The starting design is a 72-residue helical minibinder set against a putative 2-succinyl-6-hydroxy-2,4-cyclohexadiene-1-carboxylate synthase from Bacillaceae.

Target: MNIVSKDVTYAVEITGNGEPFVLLHGFTGNRDTWNFLIPLLRDRYTMIMVDIIGHGMSVSPADHRRYGMERVSEDIKYILDELHFPKAHILGYSMGGRLGLGFACLYPEYVDTLILESASPGLLTEEERETRRQNDRKLAERILEKGMEAFVDQWENIPLFESQKRLSAKTRSAIREQRMANVPAGLYNSLLGMGTGSQASYWEDLKNLDFPVLLVTGELDPKFCEIADSMKKKLKQAEWKIINDAGHAIHVEDGEKFGKIISEFLKRNRRRN

Starting design: MSESERLERDLARLLELIRKFRSGQGNPSESVEFQRLAAKLSSSPSGRRFLRRFLESMDDDDDFILALFFLI

Folding the sequences together gives this model.
């Protein structure tokens, strides 16, 4: 279905019945990232799978400032309000994890639990943020300059995704097709408007989160393992699971274990009737 | 070994790993090594200065612009 927040039409898939559960994909992904969880969760959760601004079938406004983390967080609030859900569980992967955390910091009253897969609170210092914005701009300009096919050829081969090469050709082709389904302008503005250097740091907000948080990282992703270790030390109610032999995209590399960990965490933290 | 010699060794290895990933010849343990080397080099002023100069010298068609996205 389509949900219009101001000037942005969001493509949203809603399935299942039970406690609301918002699922947020990563950069170059879309809402179909989470389809493998439907059989596991649909009997207990109302799954709200969102194409994030600039991705999938959602609208890609020309002004990158519309993609700002605070603005997109307000759009997530609006989606929940339109669906009449005053609270939800939130799952975010990587970019979607930064959005999920930003949302949770801005609208904590909307959050039952927060699940972060390979995610960061942002960059602590302005120097780090400025450097990252410069690199994100180079990447964004390359997307427009080279087009989607050339970009995806390079993107799928960065070290972050090296462990995906062991996956079947069918699985790797499906991942590539999902990336190819995006438009260059949307990915360009996503990097400029909501890249890691273009958001506020949420490091100082972690101590204020009063709901359960699950951190999930892959053993083969040391940067995000270090980030998760540091986040756990600041969060009041955190669990951290490291998945052996998985890289950055754990849901793709070991979907069975990922789904089990998510399901068990949600079950432990269900609303009491 | 001097700090300068350690820096040169770390940079030489980083460059070797970049060449492997560029040619599709990397593996998951080398990806972990690359990420740890990048973090190590980013933790010192001399390492950051080298990485900045290296990034400035990269060809615009270089696949490693994307790989270096995660160094900083």
């Amino acid at each position: 279905m389509n949900i219009v927040s101001k000037d942005v039409t969001y493509a949203v898939e809603i399935t299942g019945n039970g406690e609301p559960f918002v699922l947020l994909h990563g950069f170059t992904g879309n809402r179909d990232t989470w389809n493998f969880l439907i059989p596991l969760l649909r009997d207990r959760y109302t799954m709200i799978m969102v194409d994030i601004i600039g991705h999938g079938m959602s609208v890609s406004p020309a002004d990158h400032r519309r993609y700002g983390m605070e603005r997109v967080s307000e759009d997530i609030k609006y989606i929940l309000d339109e669906l009449h859900f005053p609270k939800a569980h939130i799952l975010g992967y990587s970019m979607g994890g930064r959005l999920g955390l930003g949302f949770a910091c801005l609208y904590p009253e909307y959050v039952d639990t927060l699940i972060l897969e390979s995610a960061s609170p942002g960059l602590l210092t302005e120097e780090e943020r400025e450097t990252r914005r410069q690199n994100d701009r180079k990447l964004a300009e390359r997307i427009l300059e080279k087009g989607m096919e050339a970009f995806v050829d390079q993107w799928e081969n960065i070290p972050l995704f090296e462990s995906q090469k062991r996956l079947s050709a069918k699985t790797r082709s499906a991942i590539r097709e999902q990336r190819m389904a995006n438009v260059p302008a949307g990915l360009y503005n996503s990097l400029l408007g909501m890249g890691t250097g273009s958001q506020a740091s949420y490091w100082e907000d972690l101590k204020n989160l009063d709901f359960p948080v699950l951190l999930v990282t892959g053993e083969l992703d040391p940067k995000f393992c270090e980030i998760a270790d540091s986040m756990k030390k600041k969060l009041k109610q955190a669990e951290w699971k490291i998945i052996n032999d998985a890289g950055h995209a754990i849901h793709v590399e070991d979907g069975e274990k990922f789904g089990k960990i998510i399901s068990e965490f949600l079950k432990r933290n269900r609303r009491r009737n | 070994m001097s700090e300068s010699e350690r820096l040169e060794r770390d940079l030489a290895r980083l460059l070797e790993l970049i060449r492997k990933f560029r040619s599709g010849q990397g593996n998951p343990s080398e990806s972990v090594e690359f990420q740890r080397l990048a973090a190590k080099l980013s933790s010192s002023p001399s390492g950051r200065r080298f990485l900045r100069r290296f990034l400035e010298s990269m060809d615009d068609d270089d696949d490693f612009i994307l790989a270096l996205f995660f160094l900083i």

Helix 2 makes most of the contact. Binder P28, S31 and F34, with F21 from helix 1, gather around target P159 and E162, while binder V32, Q35 and R36 lie against the target's L220/P222 patch. From helix 4, D60 and D61 reach target R142 and K146. All structures and binding effects here are computed predictions, not laboratory measurements.

## Mutant 1: P28I

Binder P28, in helix 2, rests on target E162. With isoleucine there, the modelled interface improves. I28 keeps that contact and extends to target S163, R166 and L220, probably because the larger hydrophobic side chain covers surface that proline cannot reach. Binder Q35 and R52 also gain hydrogen bonds, to the target's L220 backbone and T131 respectively. This becomes the working design.

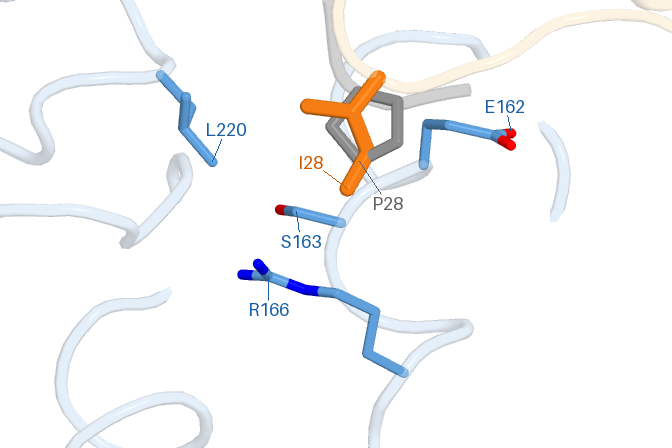
P28I beside target E162, S163, R166 and L220, with the old side chain gray, the new one orange and target residues blue. Throughout, dashed lines are the polar contacts of just the one model drawn; the discussion ignores those that don't recur across predictions.

## Mutant 2: A39V/L55M

Neither A39 in helix 2 nor L55 in helix 3 touches the target consistently. The pair gives a predicted gain and is carried forward. V39 meets target K223 and M55 meets target N135, so either or both may contribute added packing.

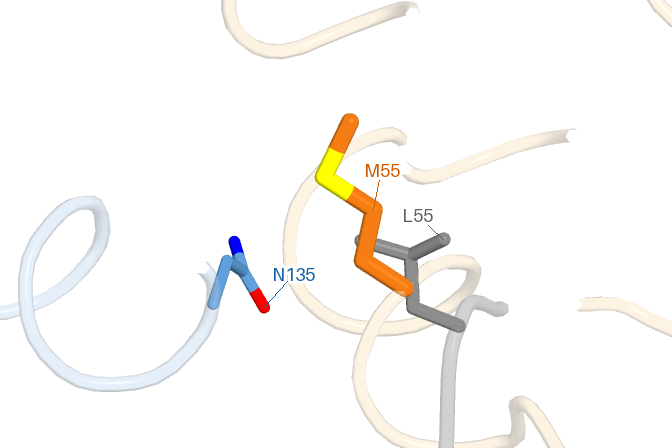
L55M with target N135.

## Mutant 3: Q35G/L71A

Binder Q35 lies against target D221 and P222, while L71, in helix 4, only grazes target L160 and K223. The modelled interface is about as good as before, and the working design stays. G35 hardly reaches P222 and A71 makes no lasting contact. Both side chains may be dispensable in this pose, or their effects may cancel.

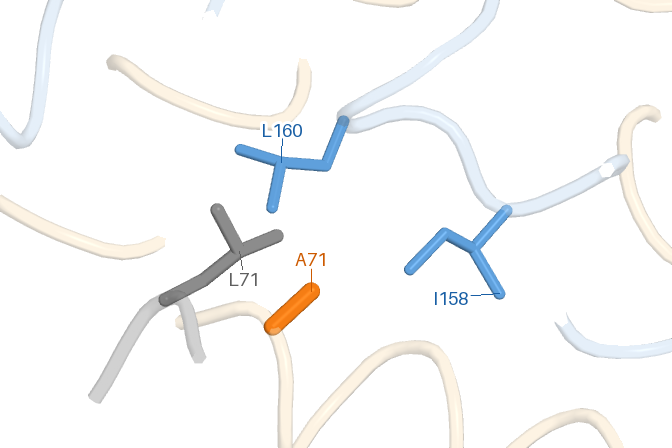
L71A near target I158 and L160, with the old binder overlaid on the new pose.

## Mutant 4: N27V/M55K/D63M/F70M

Binder N27 brushes target E162, and M55 rests on target N135. In helix 4, D63 pairs with target R142, and F70 sits against target W155 and L160. The modelled interface deteriorates, so none is kept. V27 stays marginal, K55 loosens from N135, M63 loses the salt bridge, and M70 only skims target R132 and K223. Lost aromatic packing and lost charge pairing are both plausible causes.

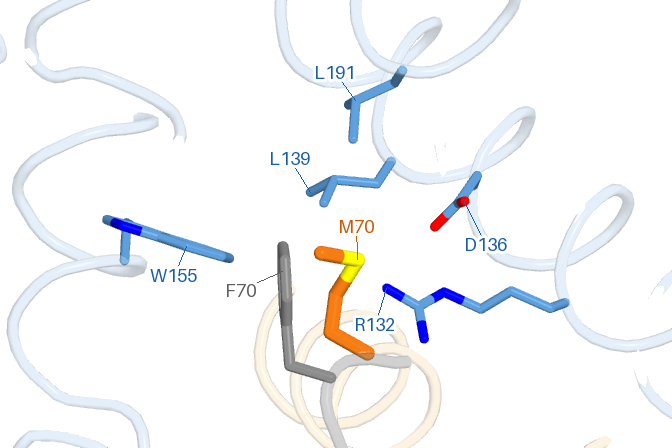
F70M among target R132, D136, L139, W155 and L191, with the old binder overlaid on the new pose.

## Mutant 5: R36Q/I72K

Binder R36 leans on target P222, and the terminal I72 just reaches target K223. The result is a predicted loss, and the pair is dropped. Q36 preserves the P222 contact, while K72 hovers by target L123, R132, T196 and K223. Lysine may be unwelcome among those positive side chains, though R36Q could share the blame.

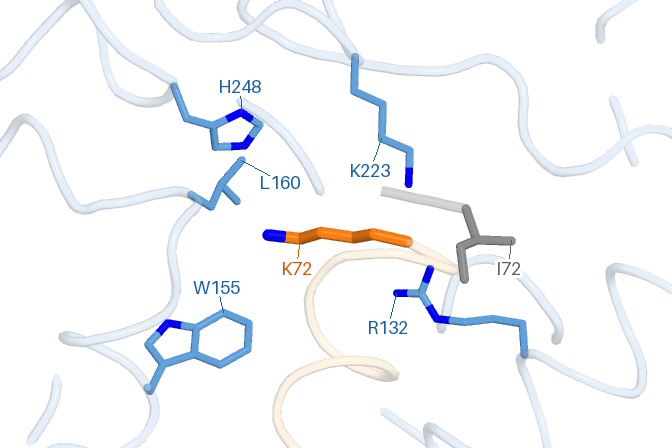
I72K with target R132, W155, L160, K223 and H248, the old binder superposed on the new pose.

## Mutant 6: L66K

In helix 4, L66 contacts target L139. Lysine leaves predicted binding essentially level and is not adopted. The pose shifts, placing K66 against target K138 and the similarly charged R142. New packing by binder L68, F70 and L71 may offset that repulsion.

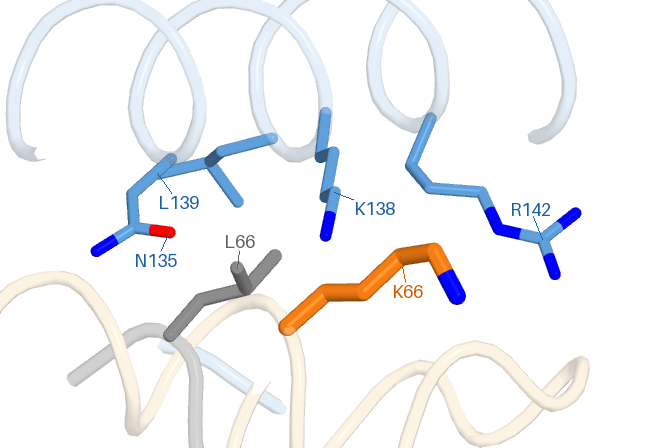
L66K beside target N135, K138, L139 and R142.

## Mutant 7: S31E/D60Y

Binder S31 nestles against target P159 and E162, and D60 holds target R142 by a salt bridge and a backbone hydrogen bond. Here the modelled interface deteriorates sharply, and the mutant is discarded. E31 keeps the same neighbours but brings a negative charge next to E162, while Y60 gives up both bonds to R142. Either could be costly.

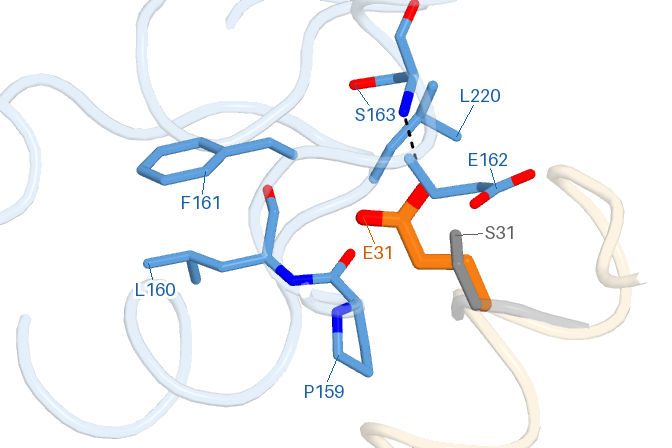
S31E with target P159, L160, F161, E162, S163 and L220.

## Mutant 8: I28L/V32R

Binder I28 spans target E162, S163, R166 and L220, with V32 alongside on target L220 and P222. A large predicted loss follows, leaving the working design as it was. L28 no longer reaches L220, and R32 puts a long, charged side chain on valine's nonpolar patch. The surface may prefer compact, beta-branched residues, but the two effects cannot be separated.

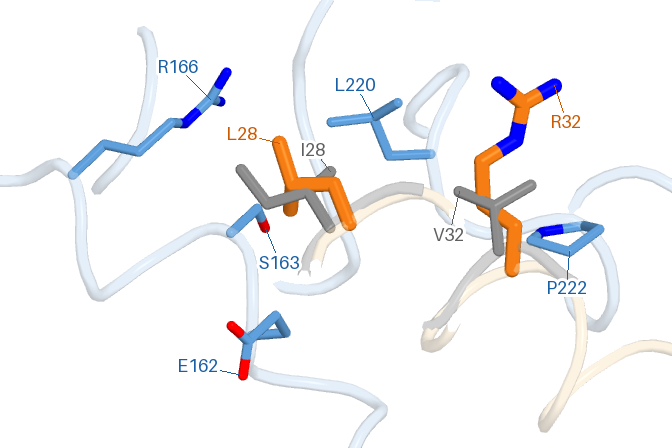
I28L/V32R against target E162, S163, R166, L220 and P222.

## Mutant 9: D59N

D59 sits in the binder loop before helix 4, with no regular target partner. The modelled interface is effectively unchanged, and aspartate stays. N59 finds no partner either, which probably explains why the charge matters little.

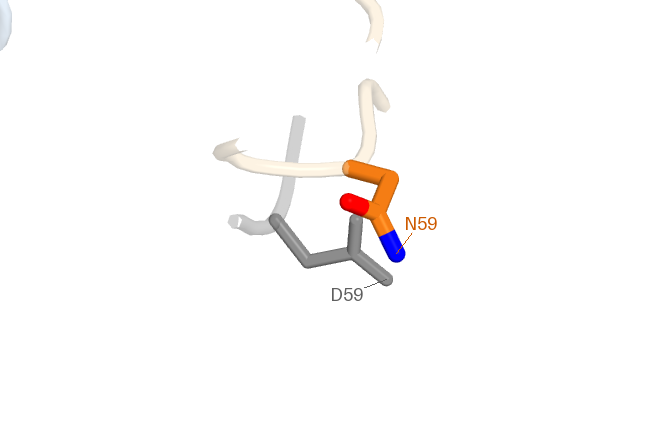
D59N, with no target residue close enough to draw.

## Mutant 10: F64M/A67I/L68M/I72N

In helix 4, F64 and L68 make no sustained contact, and A67 grazes target I158 and P159. Binder I72 brushes target K223. The modelled interface improves, and all four mutations enter the working design.

M64 now lies on target K138, L139, R142 and Q154, and I67 on target N135 and K138. M68 settles among target L139, F151, Q154, W155 and I158. N72 meets target W155 and L160 and hydrogen-bonds through the backbone to K223. Binder I65, F69 and L71 gain packing too. Flexible methionines may help seat the helix on this largely hydrophobic surface, though no single mutation can be credited.

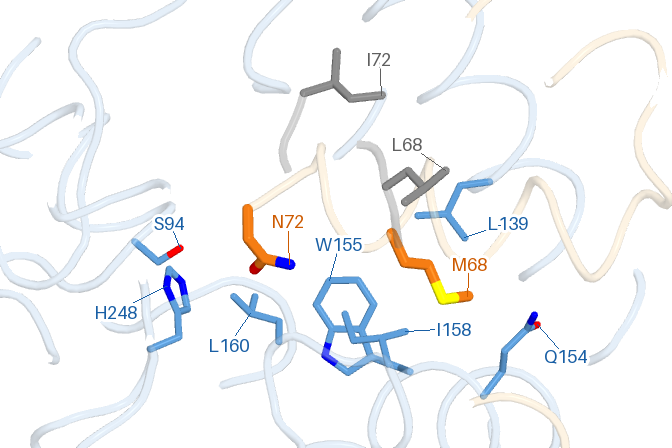
I72N and L68M with target S94, L139, Q154, W155, I158, L160 and H248, the old binder overlaid on the new pose.

## Mutant 11: M64W/M68S

These binder methionines cover the target surface around L139, Q154 and W155. Replacing them brings a predicted loss, so both stay. W64 retains only target L139 and R142, S68 loses contact, and binder D60 lets go of target K138. Serine is probably too small and polar to fill the site, and the rigid tryptophan may fit less well.

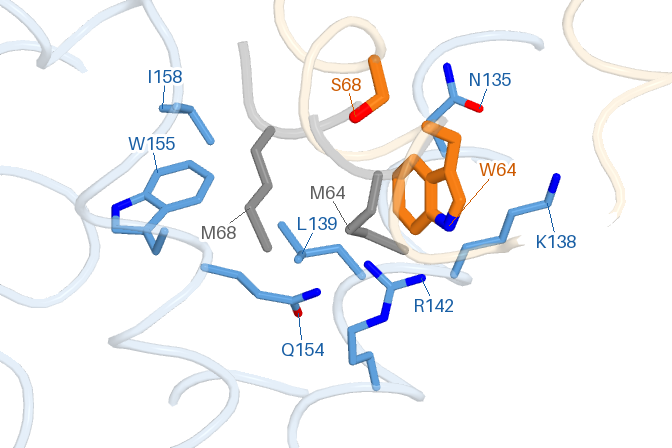
M64W/M68S with target N135, K138, L139, R142, Q154, W155 and I158.

## Mutant 12: F69E

Binder F69 rests on target L160 and K223. With glutamate the modelled interface deteriorates, and phenylalanine is retained. E69 forms a salt bridge with target R132, but the pose shifts and binder D60, D63 and M64 all part from target K138. The new ion pair apparently cannot repay the lost packing and charge pairing.

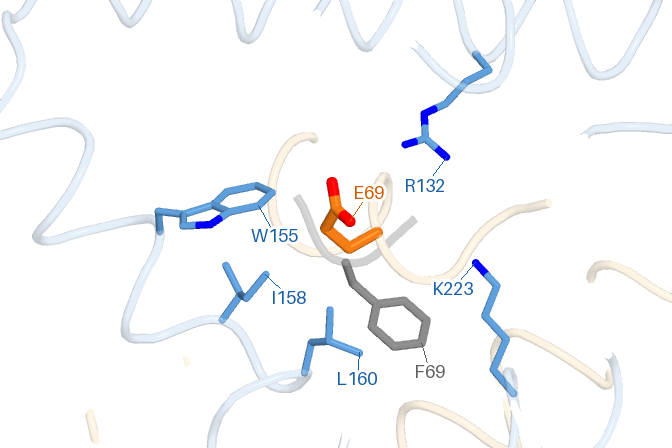
F69E among target R132, W155, I158, L160 and K223.

## Mutant 13: L71A

Binder L71 now presses against target F27, W155 and L191. Trimming it to alanine yields a predicted gain, which is kept. A71 still touches W155 and gains a backbone hydrogen bond to target R132, so the smaller side chain may let the helix end settle better. The same mutation brought no net benefit in mutant 3, but there it came with Q35G and had different surroundings.

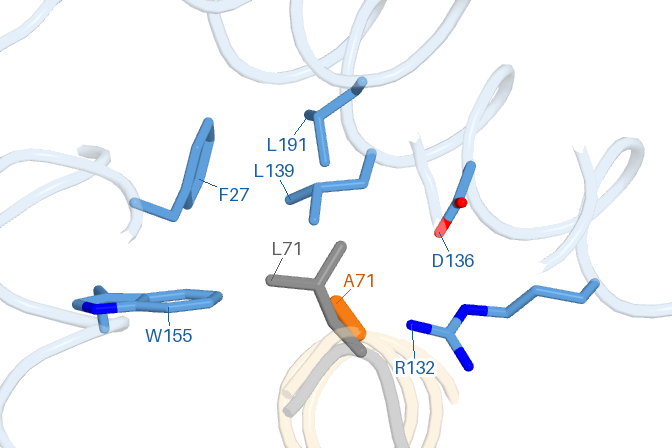
L71A with target F27, R132, D136, L139, W155 and L191.

## Mutant 14: R52Q/D61E

Binder R52 hydrogen-bonds to target T131, and D61 pairs with target R142. Predicted binding holds about steady, and the pair is not taken up. E61 preserves the salt bridge, Q52 only skims target T131 and N135, and binder A71 loses its bond to target R132. Those hydrogen bonds may matter little individually, which weakens the explanation for mutant 13.

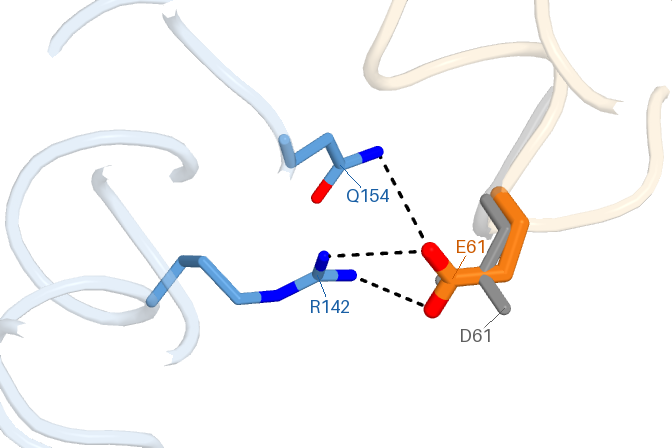
D61E beside target R142 and Q154.

## Mutant 15: D62L/F69W

In helix 4, D62 has no steady partner, while F69 contacts target L160 and K223. The predicted loss is large, and neither mutation is kept. L62 reaches target R142 and Q154, and W69 engages target R132, D136, L139 and W155. However, the pose shifts, separating binder I28 from target E162 and binder R48 from target E127 and E128. As with F69E, new local contacts seem to come at the expense of established ones, although D62L may contribute.

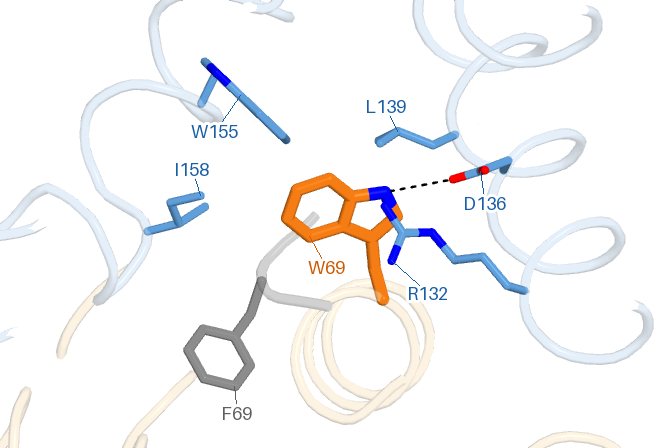
F69W with target R132, D136, L139, W155 and I158, the old binder superposed on the new pose.

## What the target wants

The best design is mutant 13, carrying P28I/A39V/L55M/F64M/A67I/L68M/L71A/I72N. Its interface is confidently modelled and represents a large predicted gain over the start.

Final design: MSESERLERDLARLLELIRKFRSGQGNISESVEFQRLAVKLSSSPSGRRFLRRFMESMDDDDDMILIMFFAN

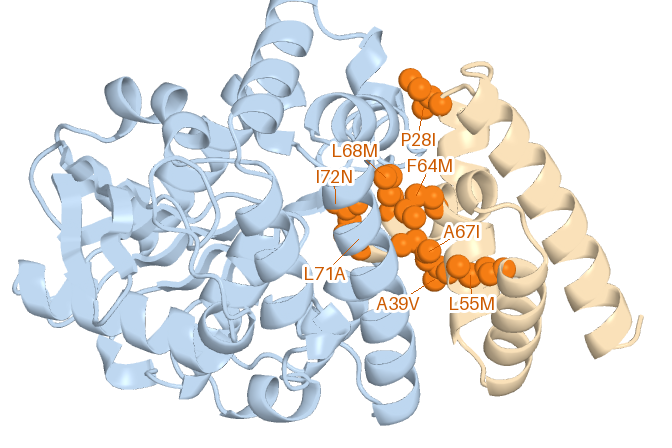
The final complex, with the target pale blue, the binder pale orange and side chains that differ from the start as orange spheres.

On helix 2, the predictions favor isoleucine at binder position 28, a small neutral residue at 31 and valine at 32, covering the target around P159, E162, L220 and P222. On helix 4, they favor flexible hydrophobic residues at 64 and 68 against the target's L139/W155 surface, phenylalanine at 69 on target L160, and alanine at 71. Around this packing, the best model pairs binder acids at 60, 61 and 63 with target K138 and R142, and binder R48 with target E127 and E128. Only the preferences at 28, 69 and 71 have support from single mutations.

The predictions disfavor glutamate at binder position 69 and, less certainly because they came with other mutations, charge at 31 or 32, serine at 68, lysine at 72 and tryptophan at 64 or 69. They also argue against trading away the helix 4 salt bridges, or accepting a new contact that pulls established ones apart.